Biochemist: The target is an SMI1/KNR4 family protein from Acidobacteriota, possibly just one domain of it. Its sequence is: MLSDLLENKMNDGSRHFVDLPEVVFFDELYDHTEELDGAQITEFITDGVVGMWLDFEFHEHEFSVTNQFGDYWFFVKDPECPDEILFEIIEHFRQLLD

The starting binder is an antibody Fv: VH: EVKLVESEGGLVQPGSSMKFSCTASGFSVNEYHMAWVRQVPGKGLEWVANIRGNSDSTDYLDSLKSRFIISRDNAKNILYLQMSSLKSEDTATYYCARYDLKNKTDYWGQGTTLTVSS VL: DIVMTQSQKFMSTSVGDRVSVTCKASQNIKPFLAWYQQKPGQSPKALIYSASNRYSGVPDRFTGSGSGTDFTLTINNVQSEDLAYFCQQYKSRMGTFGGGTKLEIK

Predicted structure:
Amino acid sequence: MLSDLLENKMNDGSRHFVDLPEVVFFDELYDHTEELDGAQITEFITDGVVGMWLDFEFHEHEFSVTNQFGDYWFFVKDPECPDEILFEIIEHFRQLLD
Amino acid sequence: EVKLVESEGGLVQPGSSMKFSCTASGFSVNEYHMAWVRQVPGKGLEWVANIRGNSDSTDYLDSLKSRFIISRDNAKNILYLQMSSLKSEDTATYYCARYDLKNKTDYWGQGTTLTVSS
Amino acid sequence: DIVMTQSQKFMSTSVGDRVSVTCKASQNIKPFLAWYQQKPGQSPKALIYSASNRYSGVPDRFTGSGSGTDFTLTINNVQSEDLAYFCQQYKSRMGTFGGGTKLEIK
Repeated sequence: MLSDLLENKMNDGSRHFVDLPEVVFFDELYDHTEELDGAQITEFITDGVVGMWLDFEFHEHEFSVTNQFGDYWFFVKDPECPDEILFEIIEHFRQLLD
Repeated sequence: EVKLVESEGGLVQPGSSMKFSCTASGFSVNEYHMAWVRQVPGKGLEWVANIRGNSDSTDYLDSLKSRFIISRDNAKNILYLQMSSLKSEDTATYYCARYDLKNKTDYWGQGTTLTVSS
Repeated sequence: DIVMTQSQKFMSTSVGDRVSVTCKASQNIKPFLAWYQQKPGQSPKALIYSASNRYSGVPDRFTGSGSGTDFTLTINNVQSEDLAYFCQQYKSRMGTFGGGTKLEIK
């Protein structure tokens, strides 16, 4: 469970920290993000078909989610974001796997 | 510069098959979700098929699943739509499309017209 | 399927006018609505996502509003190339489009 945390830094300086299986459509992901206490969605765009990009703020950090390779890929803009905050996000979004 | 160009359309009889290609430049077709959409004359638009970026996972309009196949050739940078058992209701202008969601832009081909007439 | 209805198929207007195009969804689609423009002889082009946000390069004369089931695209300073506008829901996979609204420019 907690061993899935990635430390990959991207070219834009953000950190790709977890992939979760895309077992739900992006409307359910959007709703679940709204249910994260303290989170605020700042951007949501789709191609009208299957592709999506979602930005949200949580604990003063900026996060992004996009879908690739059958997964939702999660990013944090500041790679120095405390792992504890990342684990809160992971635990919240793993609820979609149940 | 991102550019999409559909192959030439045609007039075919019901029951025929047809294959459209969409030649892409300025990006790799295997890296983006790509779709075919059609516009029936005098009516609105409908998504026909999608193929996911970095995956061969596909989605189809339910009524077309058994007759239409989306695919791509990554080496040639071409997206395809294979259409079989064509019916008059398949008469439409077909577009290939790609989005850049991070930069909030969309790219479409010029469109190619299929006419299915007996 | 979610049905998108644009009850106004044609609207007469003049260059410089303000016009409102409406779209109604058969069920609550939250803000998961896009607007598209199609000019004569051209492919469609995305204008609005999430009901009210403009795509890159879209001029501010285009304003989207609404949520739930009732949505409006307001077009200020109508121009001669403004032809057709379609709404599209993306609450479901392979989102459905409205039938379109064509402007007849005098």

What does the site look like?

Structural biologist: A strand from E43 to T46 leads into a loop from D47 to G51, followed by M52 and W53. Around these lie a helical face bearing D27, Y30 and D31, and loop residues including D12, F25 and F69. The surface mixes acidic and hydrophobic side chains.

H: and L: mark the antibody's heavy and light chains, each numbered sequentially, and residues without a prefix belong to the target. Every structure and binding effect we discuss is computed, not measured.

Biochemist: In CDR-L3, L:G95 makes a backbone-to-backbone hydrogen bond with G48. What does L:G95->L do?

Structural biologist: The mutant is less likely to bind, by the model, so the starting design remains our reference, the best so far. No reliable complex emerges. A side chain may be hard to fit where the backbones come so close.

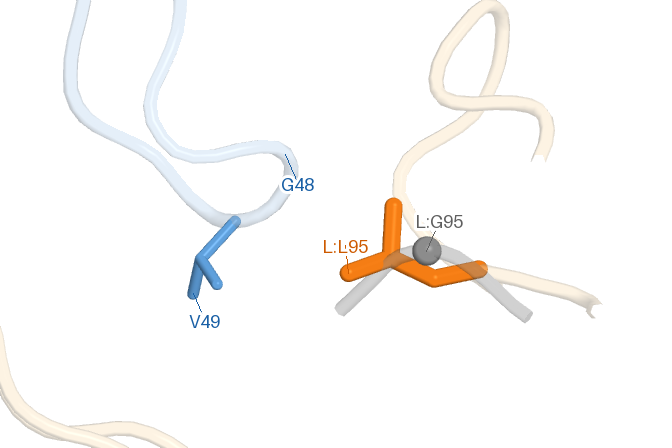
L:G95->L beside G48 and V49, with the old side chain in gray, the new one in orange and target residues in blue. In every panel, a dashed line is a polar contact in that particular model; a bond that most other predictions lack is treated as absent in the text.

Biochemist: H:L101, in CDR-H3, rests against I45, T46, D47, G51 and M52. How about H:L101->R?

Structural biologist: The model makes binding less likely and cannot place the antibody with confidence. Although D47 is nearby, a long, charged side chain probably suits this partly hydrophobic patch poorly.

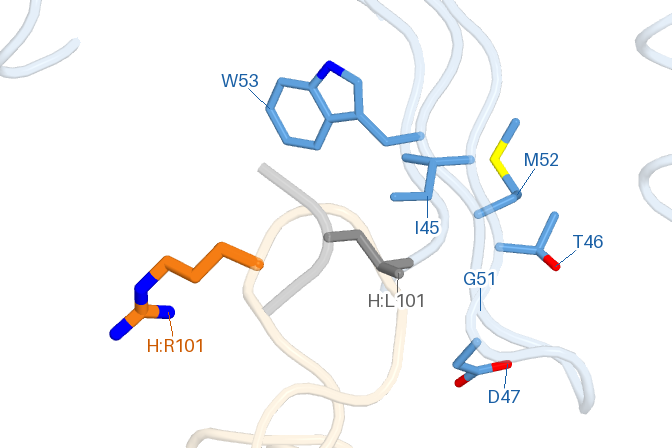
H:L101->R, laid onto the earlier design's pose, with I45, T46, D47, G51, M52 and W53.

Biochemist: The framework residue L:Y49 hydrogen-bonds to E43 and lies against E43, F44 and I45. What happens with L:Y49->K?

Structural biologist: It too is less likely to bind, by the model, and its position is uncertain. Lysine could in principle pair with E43, but presumably cannot replace the ring's broad contact with the strand.

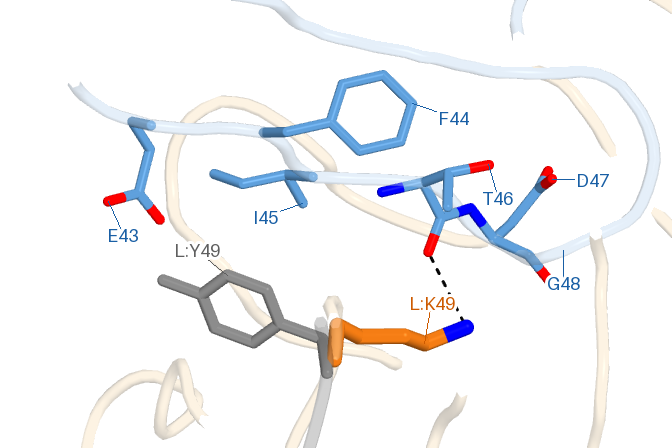
L:Y49->K alongside the target stretch from E43 to G48.

Biochemist: And H:L101->M, in place of the leucine that touches I45 through D47, G51 and M52?

Structural biologist: Predicted binding is again less likely, with no dependable arrangement to inspect. Methionine is hydrophobic but unbranched and more flexible, so leucine's shape may matter as well as its chemistry.

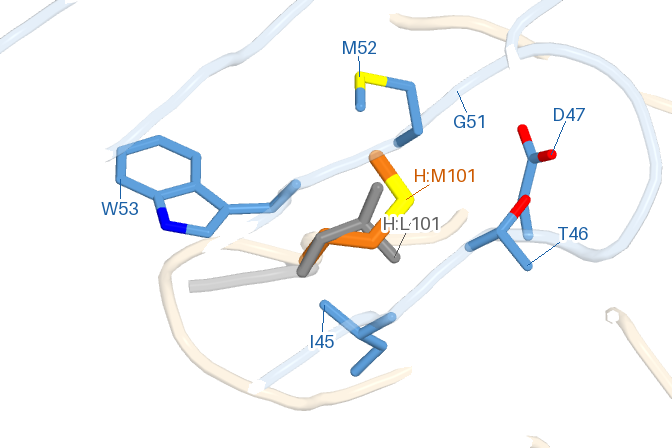
H:L101->M near I45, T46, D47, G51 and M52.

Biochemist: L:Y55, in CDR-L2, contacts I45 and hydrogen-bonds to the backbone of T46. What about L:Y55->K?

Structural biologist: By the model, this mutant is less likely to bind. Its docking is unresolved, so I can only infer that a flexible, charged side chain covers I45 less well than a ring.

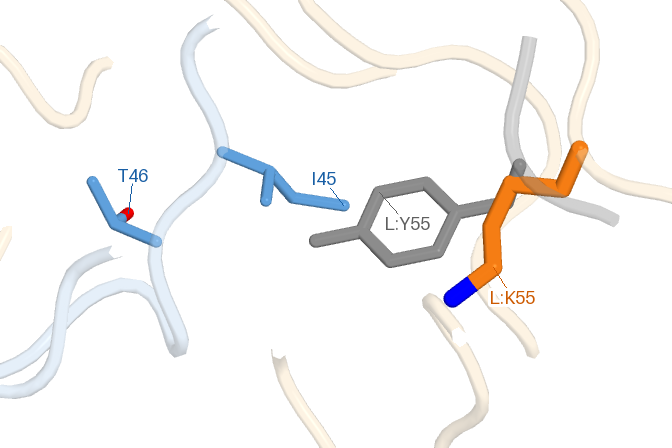
L:Y55->K next to I45 and T46.

Biochemist: In CDR-L1, L:F32 sits against D27, Y30 and F44. How does L:F32->R fare?

Structural biologist: It is predicted to bind about as tightly as the reference, which stays. Arginine keeps the contacts with Y30 and F44 and forms a salt bridge with D31. That pairing may offset the loss of the ring.

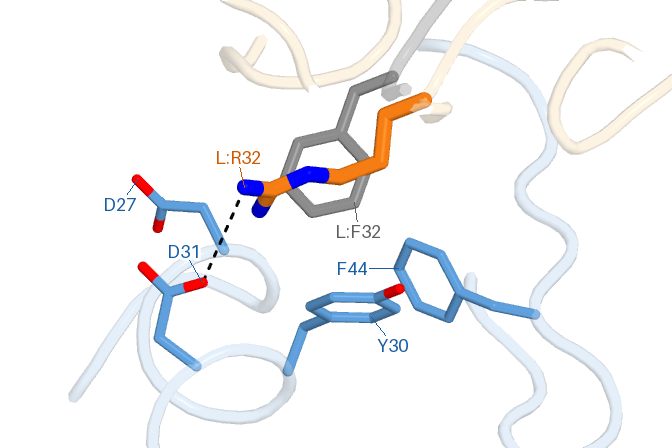
L:F32->R among D27, Y30, D31 and F44.

Biochemist: H:N54, in CDR-H2, leans on F69. What comes of H:N54->G?

Structural biologist: This mutant is predicted to bind more tightly and becomes the reference. The glycine only grazes F69, but neighboring H:G53 gains a backbone-to-backbone hydrogen bond with it. Removing the side chain may let the loop settle closer. Farther away, L:Y90 gains a hydrogen bond to the F44 backbone and leaves F26, while L:Y49 loses contact with F44 and H:K104 stops packing against E43.

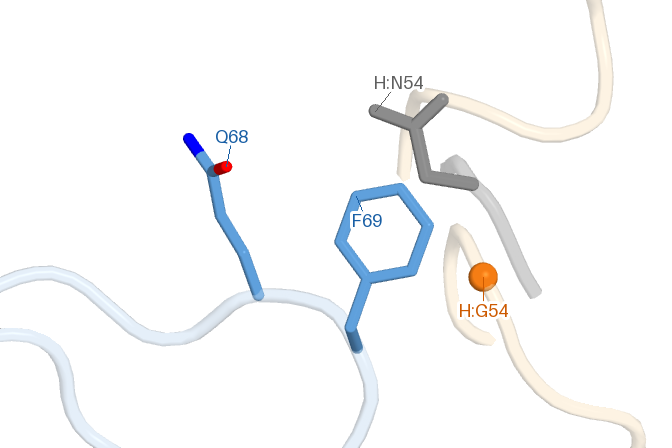
H:N54->G beside Q68 and F69.

Biochemist: L:Y49 now touches E43 and I45, still with its hydrogen bond to E43. What does L:Y49->N give?

Structural biologist: Weaker predicted binding. Asparagine retains only the I45 contact, and L:Y90 loses its hydrogen bond to F44 while picking up G48. The small amide seems unable to span the strand as the ring does.

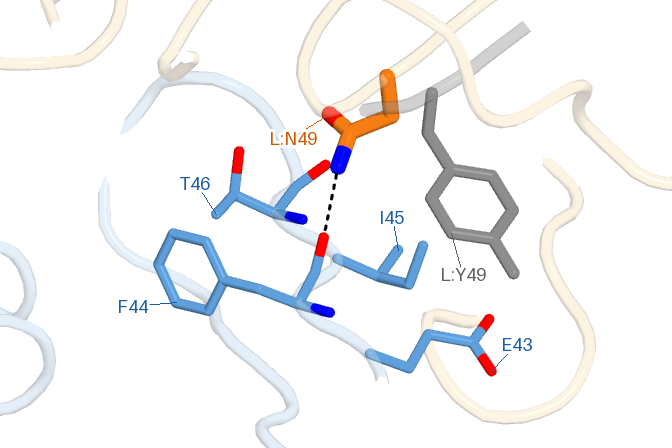
L:Y49->N with E43, F44, I45 and T46.

Biochemist: And L:Y49->F, which removes the hydroxyl that bonds to E43?

Structural biologist: Predicted binding is essentially unchanged, so the reference keeps tyrosine. Phenylalanine lies along E43, F44 and I45 without the hydrogen bond. Taken with lysine and asparagine, this suggests that the ring matters more than the hydroxyl.

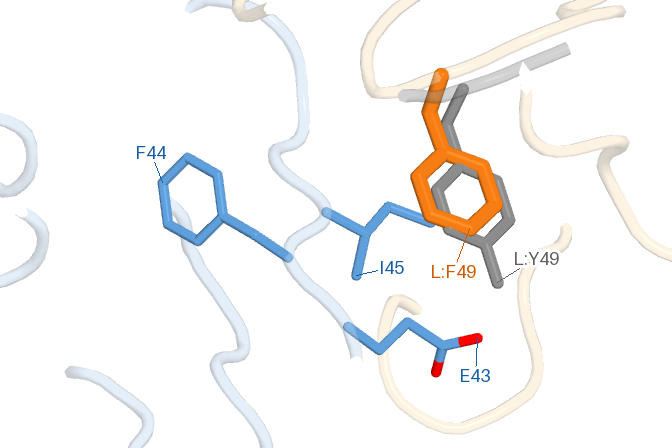
L:Y49->F with E43, F44 and I45.

Biochemist: H:G54 makes only glancing contact with F69. What is the effect of H:G54->T?

Structural biologist: The mutant is far less likely to bind, by the model, which finds no convincing placement. Threonine branches right next to the backbone and may crowd the loop or restrict its shape.

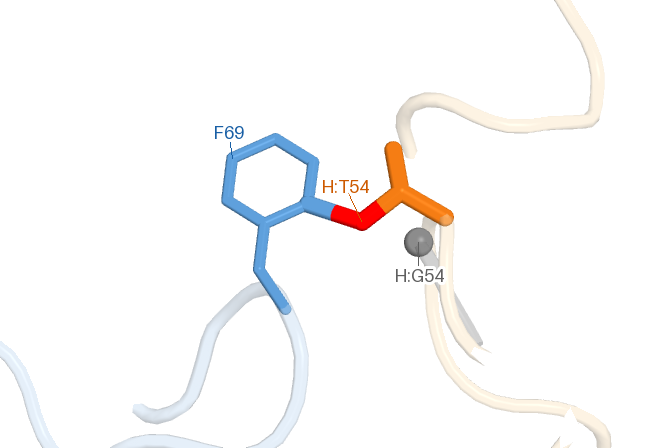
H:G54->T near F69.

Biochemist: What about H:G54->V, putting a hydrophobic group where glycine brushes F69?

Structural biologist: Binding is less likely here too, by the model, though the drop is smaller than with threonine. Without a trustworthy complex, I cannot explain that difference. Glycine comes out ahead of asparagine, threonine and valine, consistent with a need for room or backbone freedom.

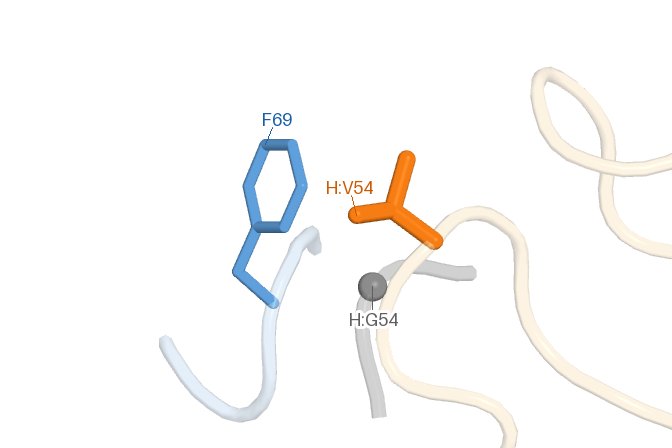
H:G54->V near F69.

Biochemist: Back to H:L101 and its patch between I45 and M52. How does H:L101->T do?

Structural biologist: The model rates it much less likely to bind and offers no firm binding geometry. Threonine is shorter and more polar, and probably leaves the patch underfilled. Along with arginine and methionine, it points to a close fit for leucine.

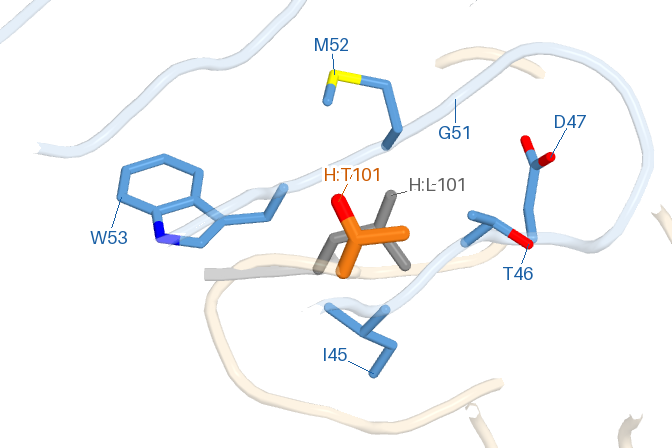
H:L101->T near I45, T46, D47, G51 and M52.

Biochemist: L:Y90, in CDR-L3, touches F44 and T46 and hydrogen-bonds to the F44 backbone. What follows from L:Y90->Q?

Structural biologist: Tighter binding is predicted, and this mutant takes over as the reference. Glutamine contacts T46 and G48, giving up F44. Meanwhile L:Y49 regains F44, and L:K91 forms a salt bridge with D27. A slimmer polar side chain may fit better where the strand turns into the loop, letting its neighbors adjust.

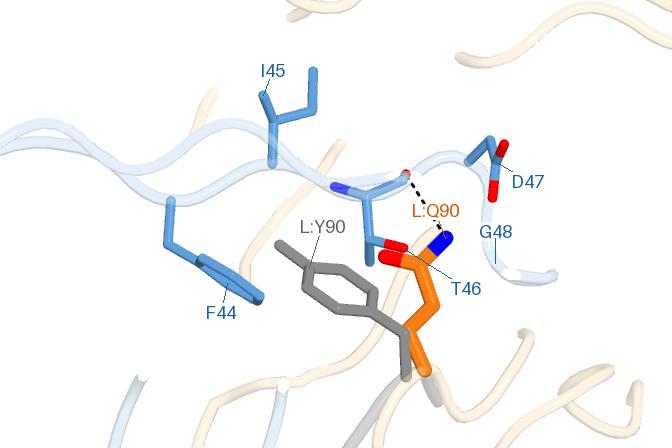
L:Y90->Q along the target segment from F44 to G48.

Biochemist: In the same CDR, L:M94 makes a backbone-to-backbone hydrogen bond with V49. What about L:M94->G?

Structural biologist: It is predicted to bind more tightly, so the mutation joins the reference. Glycine loses that bond and only skims G48 and V49, which hardly explains the gain. But L:Q88 switches its hydrogen bond from the backbone of G48 to that of D47, H:W47 contacts D47 as H:L101 leaves it, and L:F32 picks up D27. Extra flexibility may let the target loop seat differently between the chains.

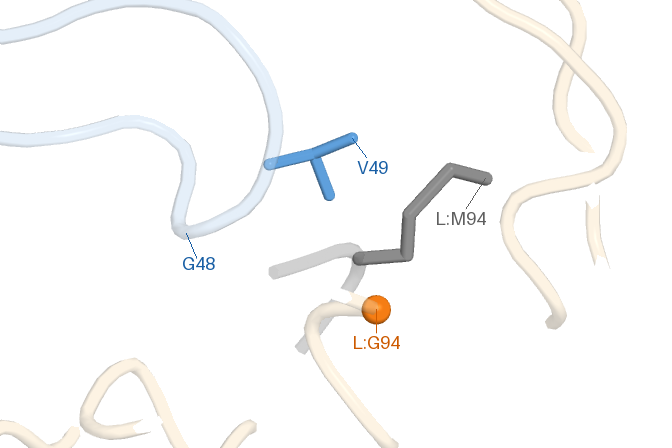
L:M94->G beside G48 and V49.

Biochemist: Next door, L:R93 lies against F25. Does L:R93->S change anything?

Structural biologist: Predicted binding stays about level, and the reference retains arginine. Serine also touches F25, so neither length nor positive charge seems essential here.

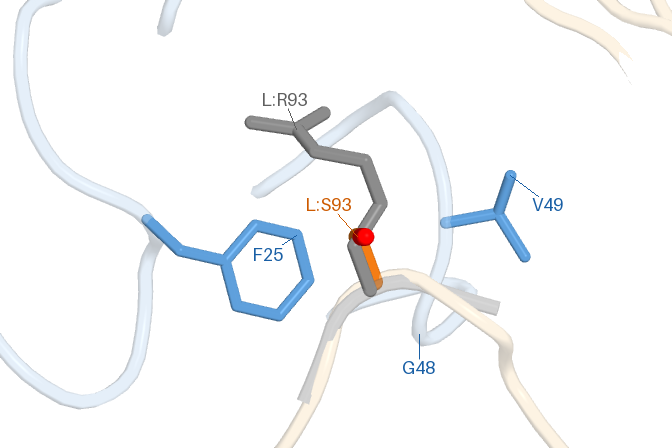
L:R93->S with F25, G48 and V49.

Biochemist: H:G53 now has just a light contact with F69. And H:G53->A?

Structural biologist: The model expects much the same binding, so glycine stays. Alanine lightly brushes Q68 and F69. There appears to be room for a methyl group, but little for it to grip.

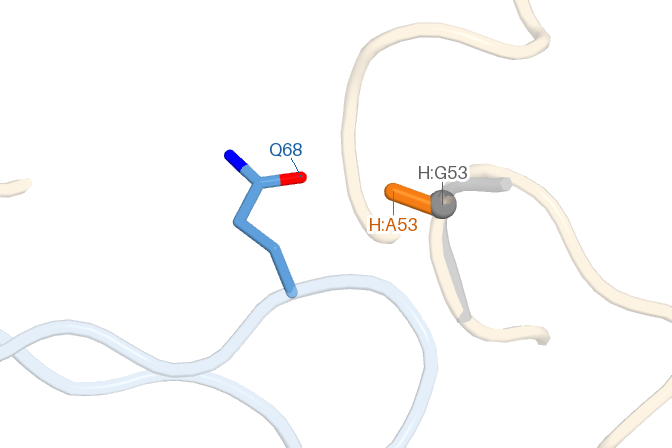
H:G53->A near Q68.

Biochemist: L:F32 contacts D27, Y30 and F44 in this reference. How does L:F32->K compare?

Structural biologist: It is predicted to bind more weakly. Lysine makes salt bridges with D27 and D31 and still touches Y30, but loses F44, and L:K91 no longer packs against D27. Arginine kept F44 and held level in the earlier background, so covering the aromatic residues may count for more than adding charge pairs.

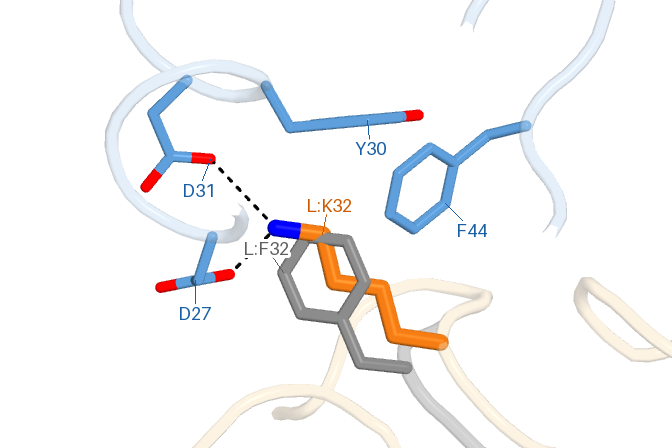
L:F32->K among D27, Y30, D31 and F44.

Biochemist: L:G95 still has its backbone hydrogen bond with G48, but its neighbor is now glycine. What does L:G95->L do in this setting?

Structural biologist: This mutant is predicted to bind much more weakly. Leucine contacts G48 and V49, but the backbone bond disappears. H:W47 and L:Q88 both lose D47, and L:Y49 stops packing against E43. New contacts from H:H33 to G51 and H:L101 to D47 apparently do not compensate. The added bulk probably displaces the target loop, which would fit the result in the starting design too.

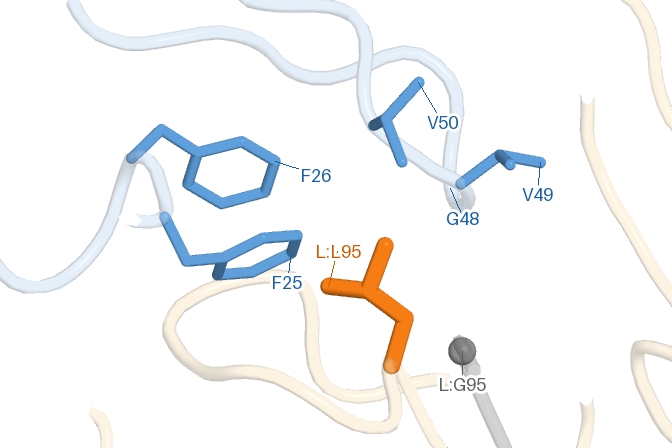
L:G95->L with F25, F26, G48, V49 and V50.

Biochemist: Which design comes out best overall?

Structural biologist: The one carrying H:N54->G, L:Y90->Q and L:M94->G. It is predicted to bind far more tightly than the starting design, and the model is confident of its interface. Its sequence is: VH: EVKLVESEGGLVQPGSSMKFSCTASGFSVNEYHMAWVRQVPGKGLEWVANIRGGSDSTDYLDSLKSRFIISRDNAKNILYLQMSSLKSEDTATYYCARYDLKNKTDYWGQGTTLTVSS VL: DIVMTQSQKFMSTSVGDRVSVTCKASQNIKPFLAWYQQKPGQSPKALIYSASNRYSGVPDRFTGSGSGTDFTLTINNVQSEDLAYFCQQQKSRGGTFGGGTKLEIK

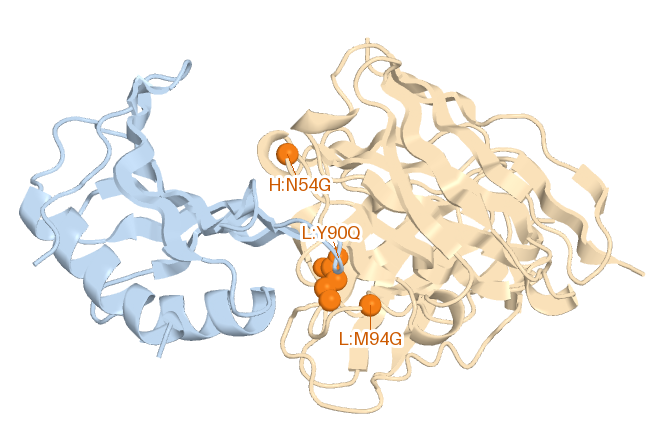
The whole final complex, with the target in pale blue, the binder in pale orange and the side chains that differ from the start as orange spheres.

Biochemist: So what does this target want from a binder?

Structural biologist: The predictions favor a close fit around the strand and loop from E43 to M52. That means leucine at H:101, an aromatic ring at L:49, and tyrosine over lysine at L:55, all against I45. At L:32, they favor a side chain that reaches both Y30 and F44, as phenylalanine and arginine do.

Near the target loop, they favor glycine at L:94 and L:95, and glutamine at L:90, which in the final model hydrogen-bonds to the T46 backbone. Beside F69, glycine is preferred at H:54. H:53 and L:93 tolerate the small residues tried.

The final model also has H:H33, H:W47 and H:N50 around V49 and V50, and salt bridges from H:K102 to D12, H:K104 to E43, L:K30 to D31 and L:K91 to D27, though no mutant tests those positions. Despite these acidic partners, the predictions argue against trading the rings at L:32, L:49 or L:55 for lysine. They also disfavor replacing H:L101, putting a branched side chain at H:54, or adding bulk at L:95.